# Minibinder design against integration host factor subunit beta

The target was integration host factor subunit beta from Gluconacetobacter diazotrophicus.

Target sequence: MTKSELIAELAAANPHLLSRDVELIVQTIFSEISAALARGDRVELRGFGAFTVKKRDARTGRNPRTGEMVAVDEKVVPFFKAGKELRERVNNGAPAED

Starting binder: SRRLSLEEAVQLAARLYRREDSPEDEDEAEREAESYELMAKIAEAFIEENPDYSEEDREEVQKELAIYRRLIRQLRRRR

The predicted pose of the binder on its target:
């Protein structure tokens, strides 16, 4: 699901609101998370999980055209992790399904 | 104020996501399911916006989101 699809879903559920107002809410969520992660901070949403930055190691990659090993710079990517409580509830709350 | 905080924006989104045709607003299981569903959608949408995200990174986040989807199903089945 994309950001535009999320905005559309929220707007469809609230036909009395302008899509622009719904977009503002979603854009605020995204911009606040992005700003915090750009600083290297973690964003914890109590009861849900957390957004963090994860360093993807500086590693060798291969040039797909030549097969030559190429140094790949360390990258910082967003990562989301569900809270430990949620994992425990899933394991304890229901049997396996189909 | 001119600016919404993150928590204010999340709370507003949660209110917009809540199903008004739910016959029992006091049903904690359904309210929890809706909250987890919204959060999973926010997380997925945020990650999909990142152009540097590899397929492996995407798969790892999808595994985390699958935990939410399983919990949502459990809450809605009540067993």
């Amino acid at each position: 699901m994309t950001k535009s699809e999320l905005i559309a879903e929220l707007a469809a559920a609230n036909p009395h609101l302008l899509s622009r107002d719904v977009e503002l809410i979603v854009q605020t969520i995204f911009s606040e998370i992005s700003a915090a992660l750009a600083r290297g901070d973690r964003v914890e949403l109590r009861g849900f999980g957390a957004f963090t930055v994860k360093k993807r190691d500086a590693r060798t990659g291969r040039n797909p055209r030549t097969g030559e090993m190429v140094a790949v710079d360390e990258k910082v990517v967003p990562f989301f992790k569900a809270g430990k409580e949620l994992r425990e509830r899933v394991n304890n709350g229901a049997p396996a399904e189909d | 104020s001119r600016r919404l905080s993150l928590e204010e924006a999340v709370q507003l989104a949660a209110r917009l996501y809540r199903r008004e045709d739910s016959p029992e607003d006091e049903d904690e299981a359904e309210r929890e399911a809706e909250s987890y569903e919204l959060m999973a959608k926010i997380a997925e949408a945020f990650i999909e916006e990142n152009p540097d995200y590899s397929e492996e990174d995407r798969e790892e986040v999808q595994k985390e989101l699958a935990i939410y989807r399983r919990l949502i199903r459990q809450l809605r089945r009540r067993r």

All structures here were predicted, and each effect comes from comparing modelled interfaces rather than from measurement.

## Round 1: Glu32Gln/Asp52Tyr/Leu71Ile

Glu32Gln/Asp52Tyr/Leu71Ile left the modelled interface about level, so the starting binder remained the working design. Gln32 replaced a salt bridge to target Arg89 with a hydrogen bond, and Tyr52 gave up the bridge to target Lys75. Ile71 kept target Leu86 and Val90 but missed Arg89. These peripheral losses seemed tolerable.

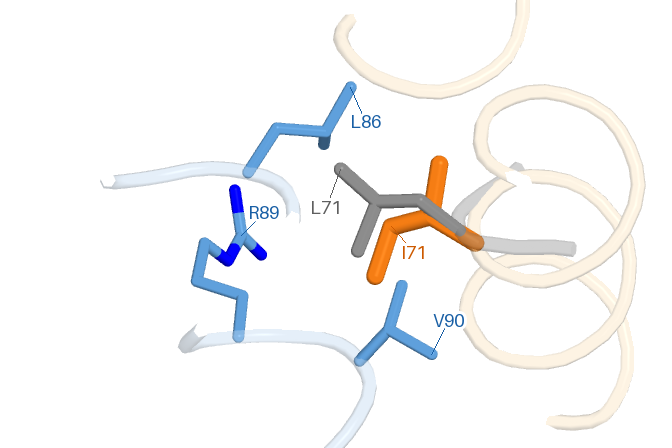
Leu71Ile beside target Leu86, Arg89 and Val90, with the old side chain gray, the new one orange and target residues blue. These views use one predicted model apiece and draw its polar contacts as dashes; the text goes by what most predictions agree on, which may be fewer bonds.

## Round 2: Ala45Gln/Tyr53Met/Tyr68Leu

With Ala45Gln/Tyr53Met/Tyr68Leu, the modelled interface deteriorated. Tyr68, in the binder's third helix, had lain against target Phe48, Phe80, Ala82 and Leu86 and hydrogen-bonded to the Phe48 backbone. Leucine reached only Phe80 and Leu86, perhaps leaving this hydrophobic patch underfilled. Gln45 also lost target Thr2, and Met53 lost target Pro78.

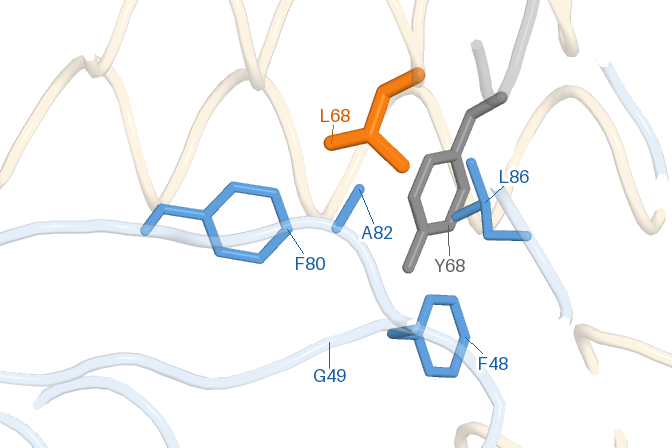
Tyr68Leu with target Phe48, Phe80, Ala82 and Leu86.

## Round 3: Val10Glu/Tyr53Ile/Arg77Thr

Val10Glu/Tyr53Ile/Arg77Thr was computed to be strongly unfavorable, and the binder shifted on the target. Val10, in the first helix, had rested on target Ile29, and Tyr53 on target Val77 and Pro78. None of the new side chains held a steady contact. Placing a charge against hydrophobic Ile29 may have dislodged the helix.

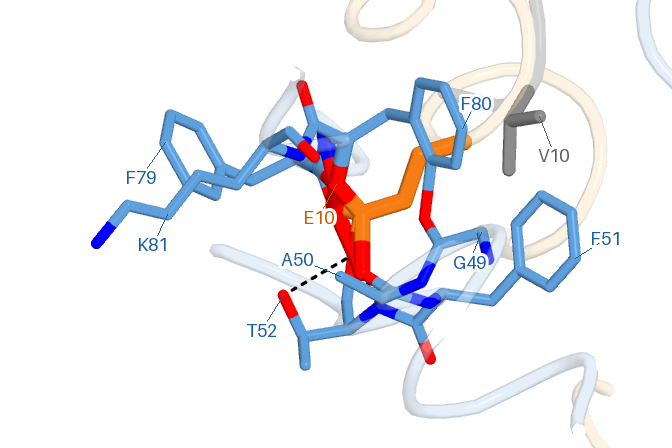
Val10Glu with target Phe51, Phe79 and Phe80, the old binder laid onto the new pose.

## Round 4: Leu4Ala/Ala13Gln/Arg73Phe

Leu4Ala/Ala13Gln/Arg73Phe was expected to hurt. Gln13 reached target Ile25, which alanine had only grazed, while Ala4 and Phe73 made no lasting contact. Nearby, binder Leu6 lost target Glu32 and binder Ala9 lost target Thr28, suggesting that the first helix sat less snugly.

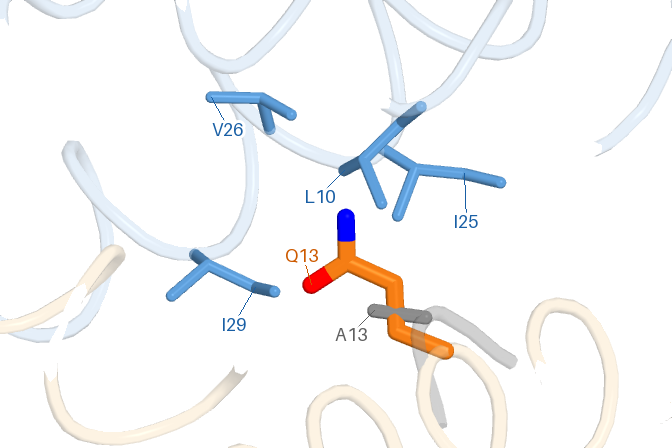
Ala13Gln with target Leu10, Ile25, Val26 and Ile29.

## Round 5: Ser5Thr/Tyr17Trp/Glu48Lys

Ser5Thr/Tyr17Trp/Glu48Lys made no appreciable difference to the model and was not kept. Trp17 retained tyrosine's contact with target Leu10 and added Glu9, but binder Lys41 lost its salt bridge to that glutamate. Binder positions 5 and 48 only brushed the target, before and after.

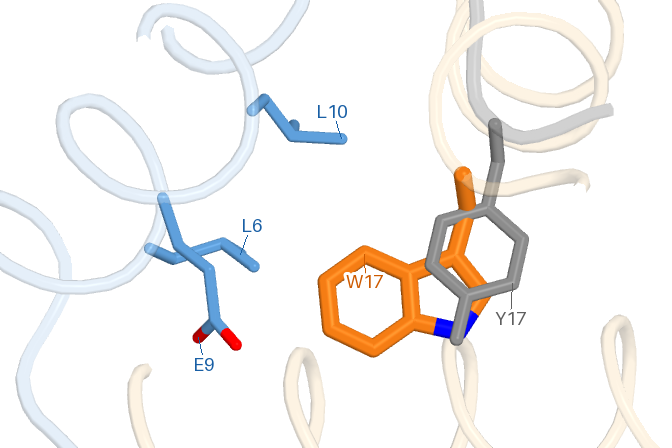
Tyr17Trp with target Leu6, Glu9 and Leu10.

## Round 6: Ala9Leu/Glu32Pro/Asp52Asn

The swaps Ala9Leu/Glu32Pro/Asp52Asn made the modelled interface worse. Leu9 touched the same target residues as alanine, Thr28 and Ile29. Pro32 and Asn52 removed the salt bridges to target Arg89 and Lys75. Because round 1 had tolerated losing both, likelier causes were proline straining the second helix or leucine crowding the first.

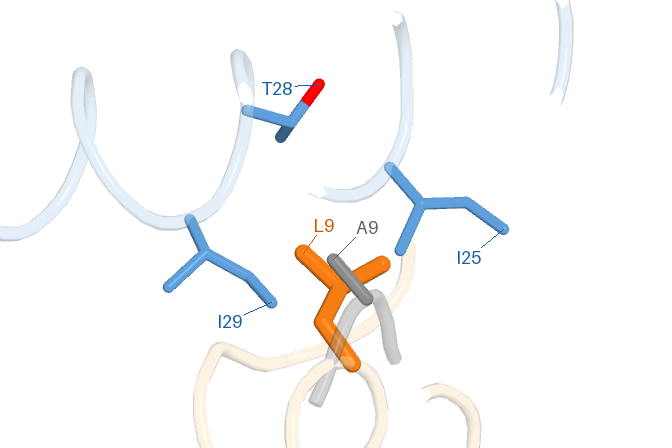
Ala9Leu with target Ile25, Thr28 and Ile29.

## Round 7: Val10Ile/Asp57Glu/Tyr68Phe

With Val10Ile/Asp57Glu/Tyr68Phe, the modelled interface improved, and this became the working design. Ile10 kept target Ile29 and extended to Leu45, while Glu57 preserved the salt bridge to target Arg56. Phe68 lost tyrosine's hydrogen bond but covered the same hydrophobic patch, suggesting that the ring mattered more than the hydroxyl.

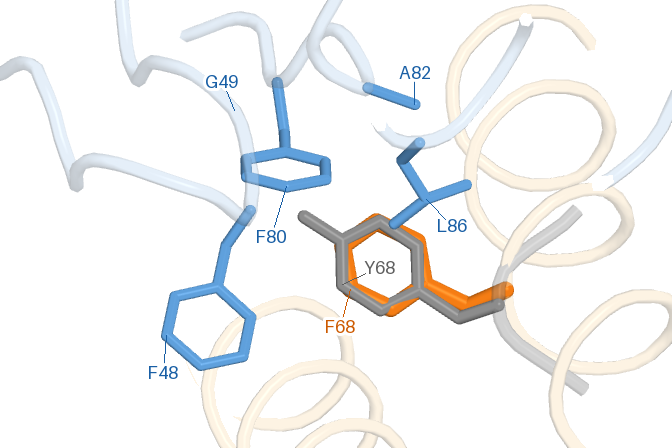
Tyr68Phe with target Phe48, Phe80, Ala82 and Leu86.

## Round 8: Glu32Gln/Ala45Lys/Phe46Ile

Glu32Gln/Ala45Lys/Phe46Ile was expected to hurt badly. Phe46, in the binder's second helix, had filled a pocket formed by target Phe30, Ile33, Ser34, Leu37, Phe51 and Pro78. The shorter isoleucine lost Ser34, Leu37 and Pro78. Lys45 kept alanine's partners and Gln32 had been tolerated earlier, making the underfilled pocket the main suspect.

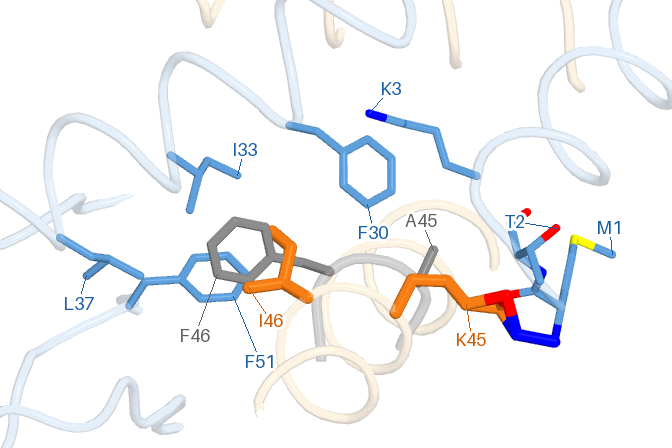
Phe46Ile and Ala45Lys with target Thr2, Phe30, Ile33, Leu37 and Phe51.

## Round 9: Leu16Phe/Ala43Val/Phe46Leu

Under Leu16Phe/Ala43Val/Phe46Leu, the modelled interface deteriorated sharply. Leu46 lost the same pocket contacts as isoleucine had, again hinting that an aliphatic side chain could not replace the ring. Val43 kept target Phe51 and Phe80. Phe16 traded side-chain contact with target Asn14 for Ile25 and may also have contributed.

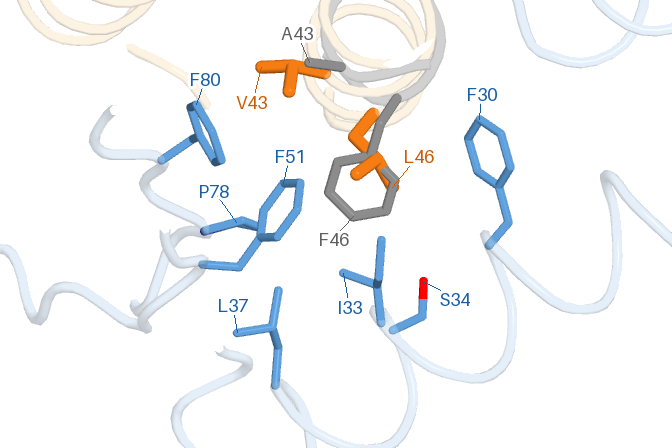
Phe46Leu and Ala43Val with target Phe30, Ile33, Phe51, Pro78 and Phe80.

## Round 10: Glu32Pro/Asp52Arg/Glu57Tyr

Glu32Pro/Asp52Arg/Glu57Tyr was computed to be unfavorable. The swaps removed salt bridges to target Arg89, Lys75 and Arg56, respectively. Arg52 put a positive charge beside Lys75, and Tyr57 lay against target Lys54, Arg56 and Val77. This basic surface probably suited the acids better, though the helical proline was also suspect.

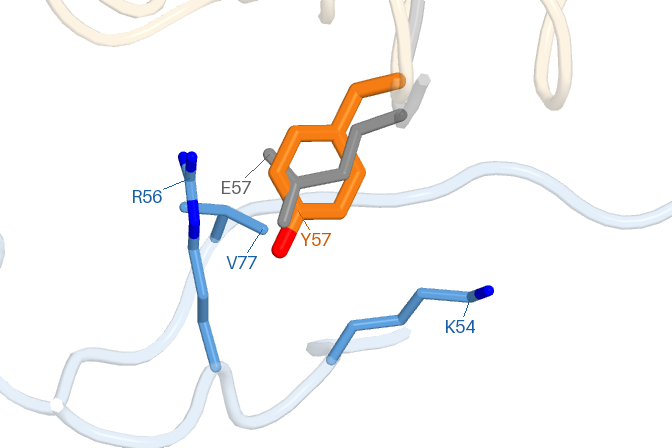
Glu57Tyr with target Lys54, Arg56 and Val77.

## Round 11: Ala43Ile/Phe46Tyr/Leu71Trp

Ala43Ile/Phe46Tyr/Leu71Trp was expected to help and was carried forward. Tyr46 kept a ring in the pocket and, although it lost target Leu37, formed a hydrogen bond to Ser34. Ile43 offered more hydrophobic surface to target Phe51 and Phe80. Trp71 added target Arg89 to Leu86 and Val90. Any of these could have supplied the gain.

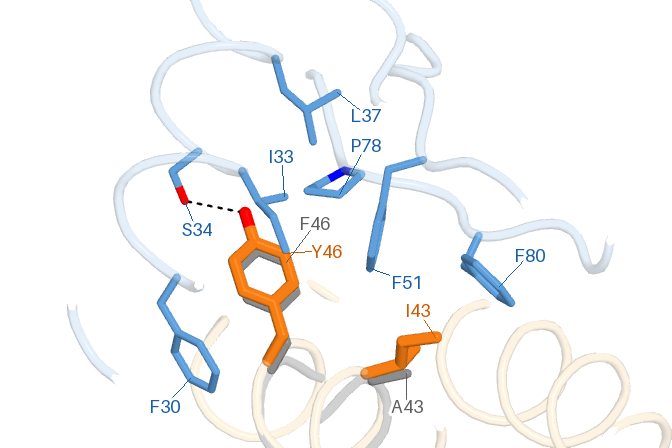
Phe46Tyr and Ala43Ile with target Phe30, Ser34, Phe51, Pro78 and Phe80.

## Round 12: Arg19Gln/Glu20Asp/Glu49Asp

After Arg19Gln/Glu20Asp/Glu49Asp, the modelled interface was essentially unchanged, and the working design stood. Gln19 gained a hydrogen bond to the backbone of target Ala13, which Asp20 no longer brushed. Asp49 kept target Lys3 and Phe30 and added a salt bridge to Lys3. Such polar contacts may have been too exposed to add much.

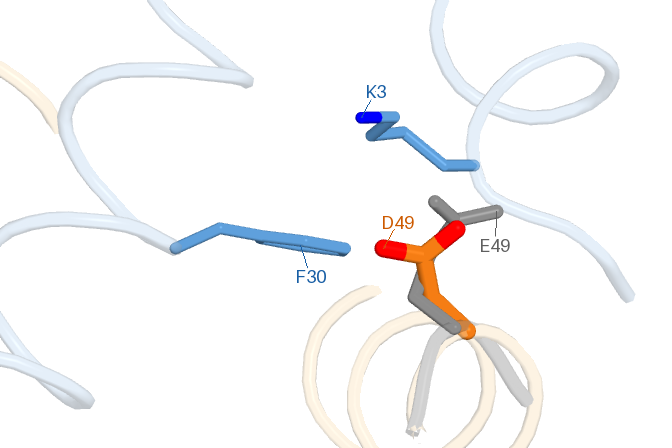
Glu49Asp with target Lys3 and Phe30.

## Round 13: Glu7Gln/Tyr46Trp/Glu57Gln

Glu7Gln/Tyr46Trp/Glu57Gln set the modelled interface back. Trp46 kept tyrosine's contacts and regained target Leu37, and Gln7 bonded to the backbone of target Glu44, so neither showed an obvious defect. Gln57, however, lost the salt bridge to target Arg56, and binder Asp52 lost its backbone hydrogen bond there. The missing charge was one plausible cause.

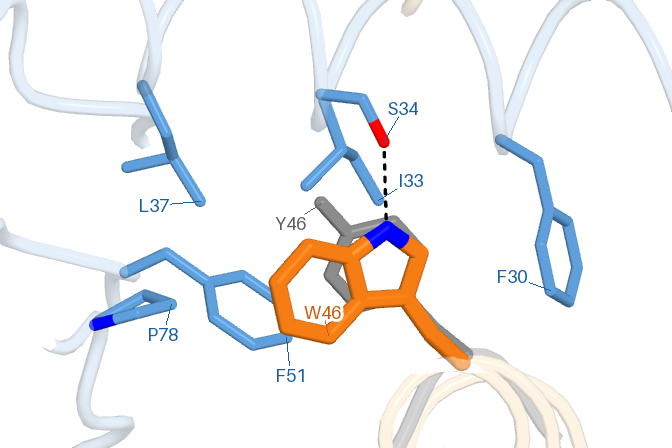
Tyr46Trp with target Phe30, Ile33, Ser34, Leu37, Phe51 and Pro78.

## Round 14: Ala14Lys/Tyr36Phe/Tyr53Val

Ala14Lys/Tyr36Phe/Tyr53Val was computed to be favorable and gave a new working design. Lys14 reached target Phe48, where alanine had made no contact. Phe36 lost the hydrogen bond to target Gly47 but stayed against Phe48 and Leu86. Val53 kept only target Pro78, which binder Ile47 and Asn50 now also touched. Closer packing around Phe48 and Pro78 may have outweighed the losses.

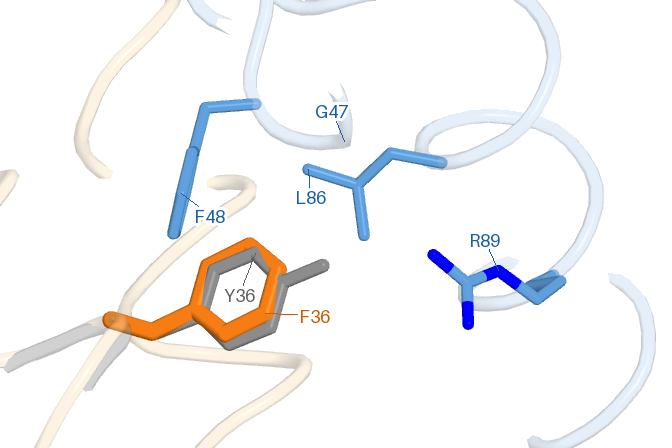
Tyr36Phe with target Gly47, Phe48, Leu86 and Arg89.

## Round 15: Leu16Asn/Met39Glu/Ile42Val

With Leu16Asn/Met39Glu/Ile42Val, the modelled interface deteriorated severely, and the binder could not be placed reliably. Previously, Leu16 had touched target Asn14 and Leu17, Met39 target Leu45 and Phe48, and Ile42 target Ile29. Every swap reduced hydrophobic surface, and burying a charge at position 39 could have been especially costly.

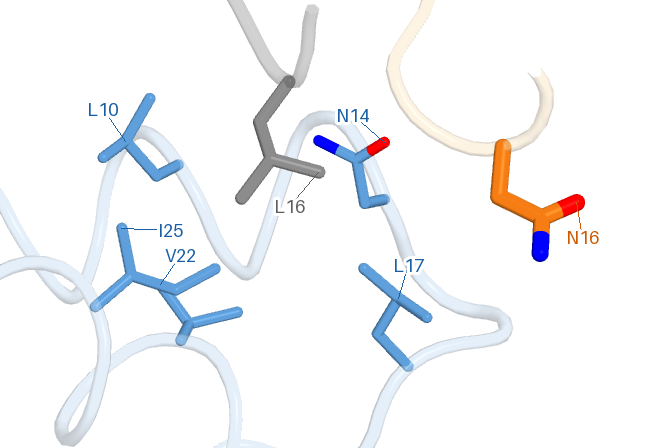
Leu16Asn with target Asn14, Leu17 and Ile25, the variant laid onto the earlier design's pose.

## Round 16: Leu6Phe/Ile47Arg/Glu59Gly

Leu6Phe/Ile47Arg/Glu59Gly was expected to hurt. Phe6 added target Val43 and Leu45 to leucine's contacts, but Arg47 exchanged packing against target Pro78 for a hydrogen bond to its backbone. Binder Val53 also lost Pro78, and binder Val61 lost target Phe79. Gly59 gave up little contact but may have loosened the third helix.

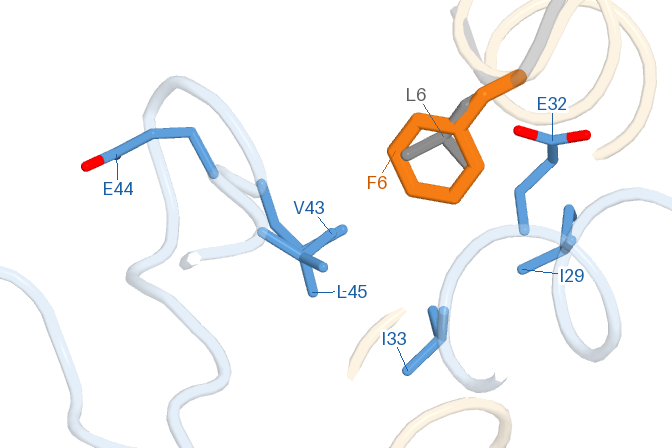
Leu6Phe with target Ile29, Glu32, Ile33, Val43 and Leu45.

## Round 17: Ile42Phe/Glu55Ile/Arg70Lys

For Ile42Phe/Glu55Ile/Arg70Lys, the computed effect was unfavorable. Phe42 spread from target Ile29 to Leu6, Phe30 and Ile33, yet binder Ile10 lost Ile29 and binder Ala9 lost target Thr28. The ring may have pushed the first helix aside. Ile55 dropped its contact with target Pro64, while Lys70 kept target Val90.

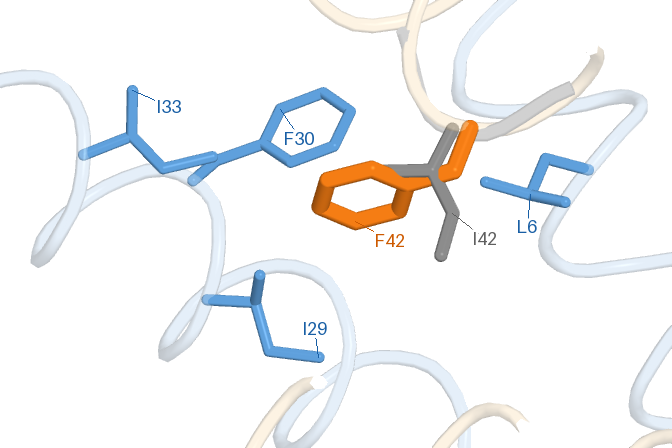
Ile42Phe with target Leu6, Ile29, Phe30 and Ile33.

## Round 18: Glu56Asp/Phe68Lys/Arg70Met

Glu56Asp/Phe68Lys/Arg70Met made the modelled interface much worse. Lys68 bonded to the backbone of target Phe48 but lost Phe80 and brought a charge into the hydrophobic patch, the likeliest problem. Neighboring binder Ile67 lost target Ala82, Leu86 and Arg87, and Met70 left target Val90. Position 56 remained marginal.

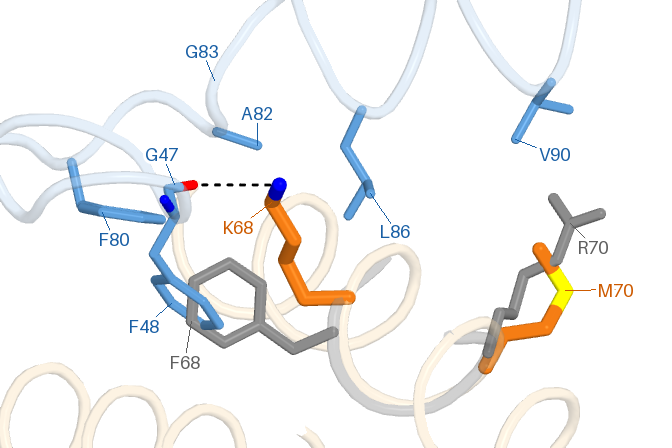
Phe68Lys and Arg70Met with target Phe48, Phe80, Ala82, Leu86 and Val90.

## Round 19: Leu16Gln/Glu48Tyr/Gln74Arg

Leu16Gln/Glu48Tyr/Gln74Arg was computed to be unfavorable. Gln16 kept target Asn14 and Leu17, and Tyr48 only skimmed target Met1. Arg74 lost target Ala94 but added hydrogen bonds to the target backbone at Arg89 and Gly93. The contacts did not clearly explain the decline.

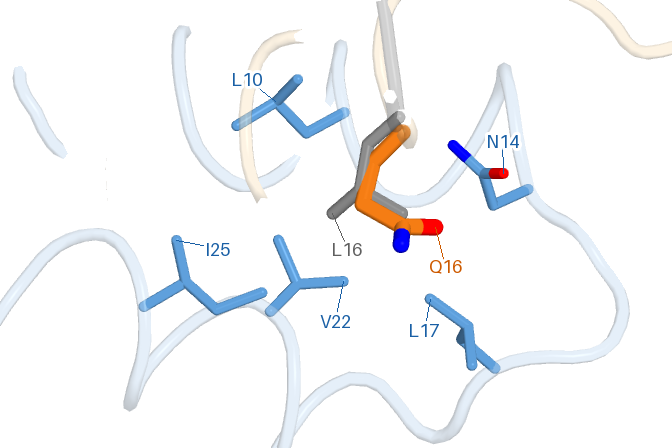
Leu16Gln with target Leu10, Asn14, Leu17, Val22 and Ile25.

## The final design

The best design came from round 14 and combined Val10Ile/Ala14Lys/Tyr36Phe/Ala43Ile/Phe46Tyr/Tyr53Val/Asp57Glu/Tyr68Phe/Leu71Trp. Its interface was predicted with confidence and was computed to be far better than the starting one.

Final binder: SRRLSLEEAIQLAKRLYRREDSPEDEDEAEREAESFELMAKIIEAYIEENPDVSEEEREEVQKELAIFRRWIRQLRRRR

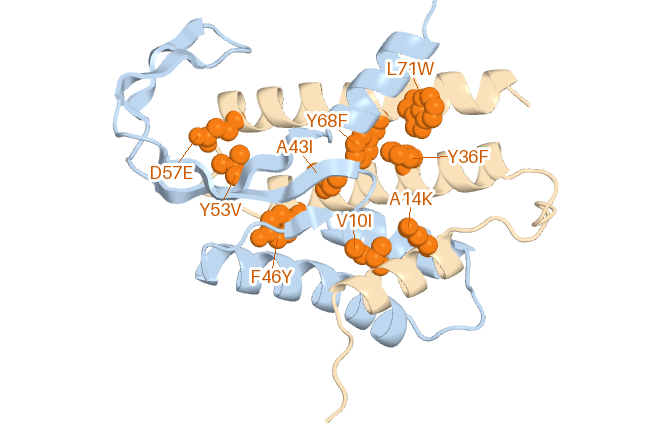
The final complex, with the target pale blue, the binder pale orange and side chains that differ from the start as orange spheres.

## What the predictions favored

Swaps were always made together, so these preferences are inferences. The predictions favored aromatic rings at two binder positions: tyrosine or phenylalanine at 46, in the pocket by target Phe30, Ser34 and Phe51, and phenylalanine at 68, against target Phe48, Phe80 and Leu86.

Around them, the favored binder had Ile10 and Ile42 on target Ile29, Phe36 and Met39 on target Phe48, Ile43 on target Phe51 and Phe80, and Trp71 by target Leu86 and Val90. Binder Leu16 and Ile47 were best left alone, and an acid at 57 suited target Arg56.

The predictions argued against aliphatic replacements for the rings at binder positions 46 and 68, charges at 10, 39 or 68, proline at 32, and extra bulk at 42. Additional polar contacts at the rim brought no evident gain.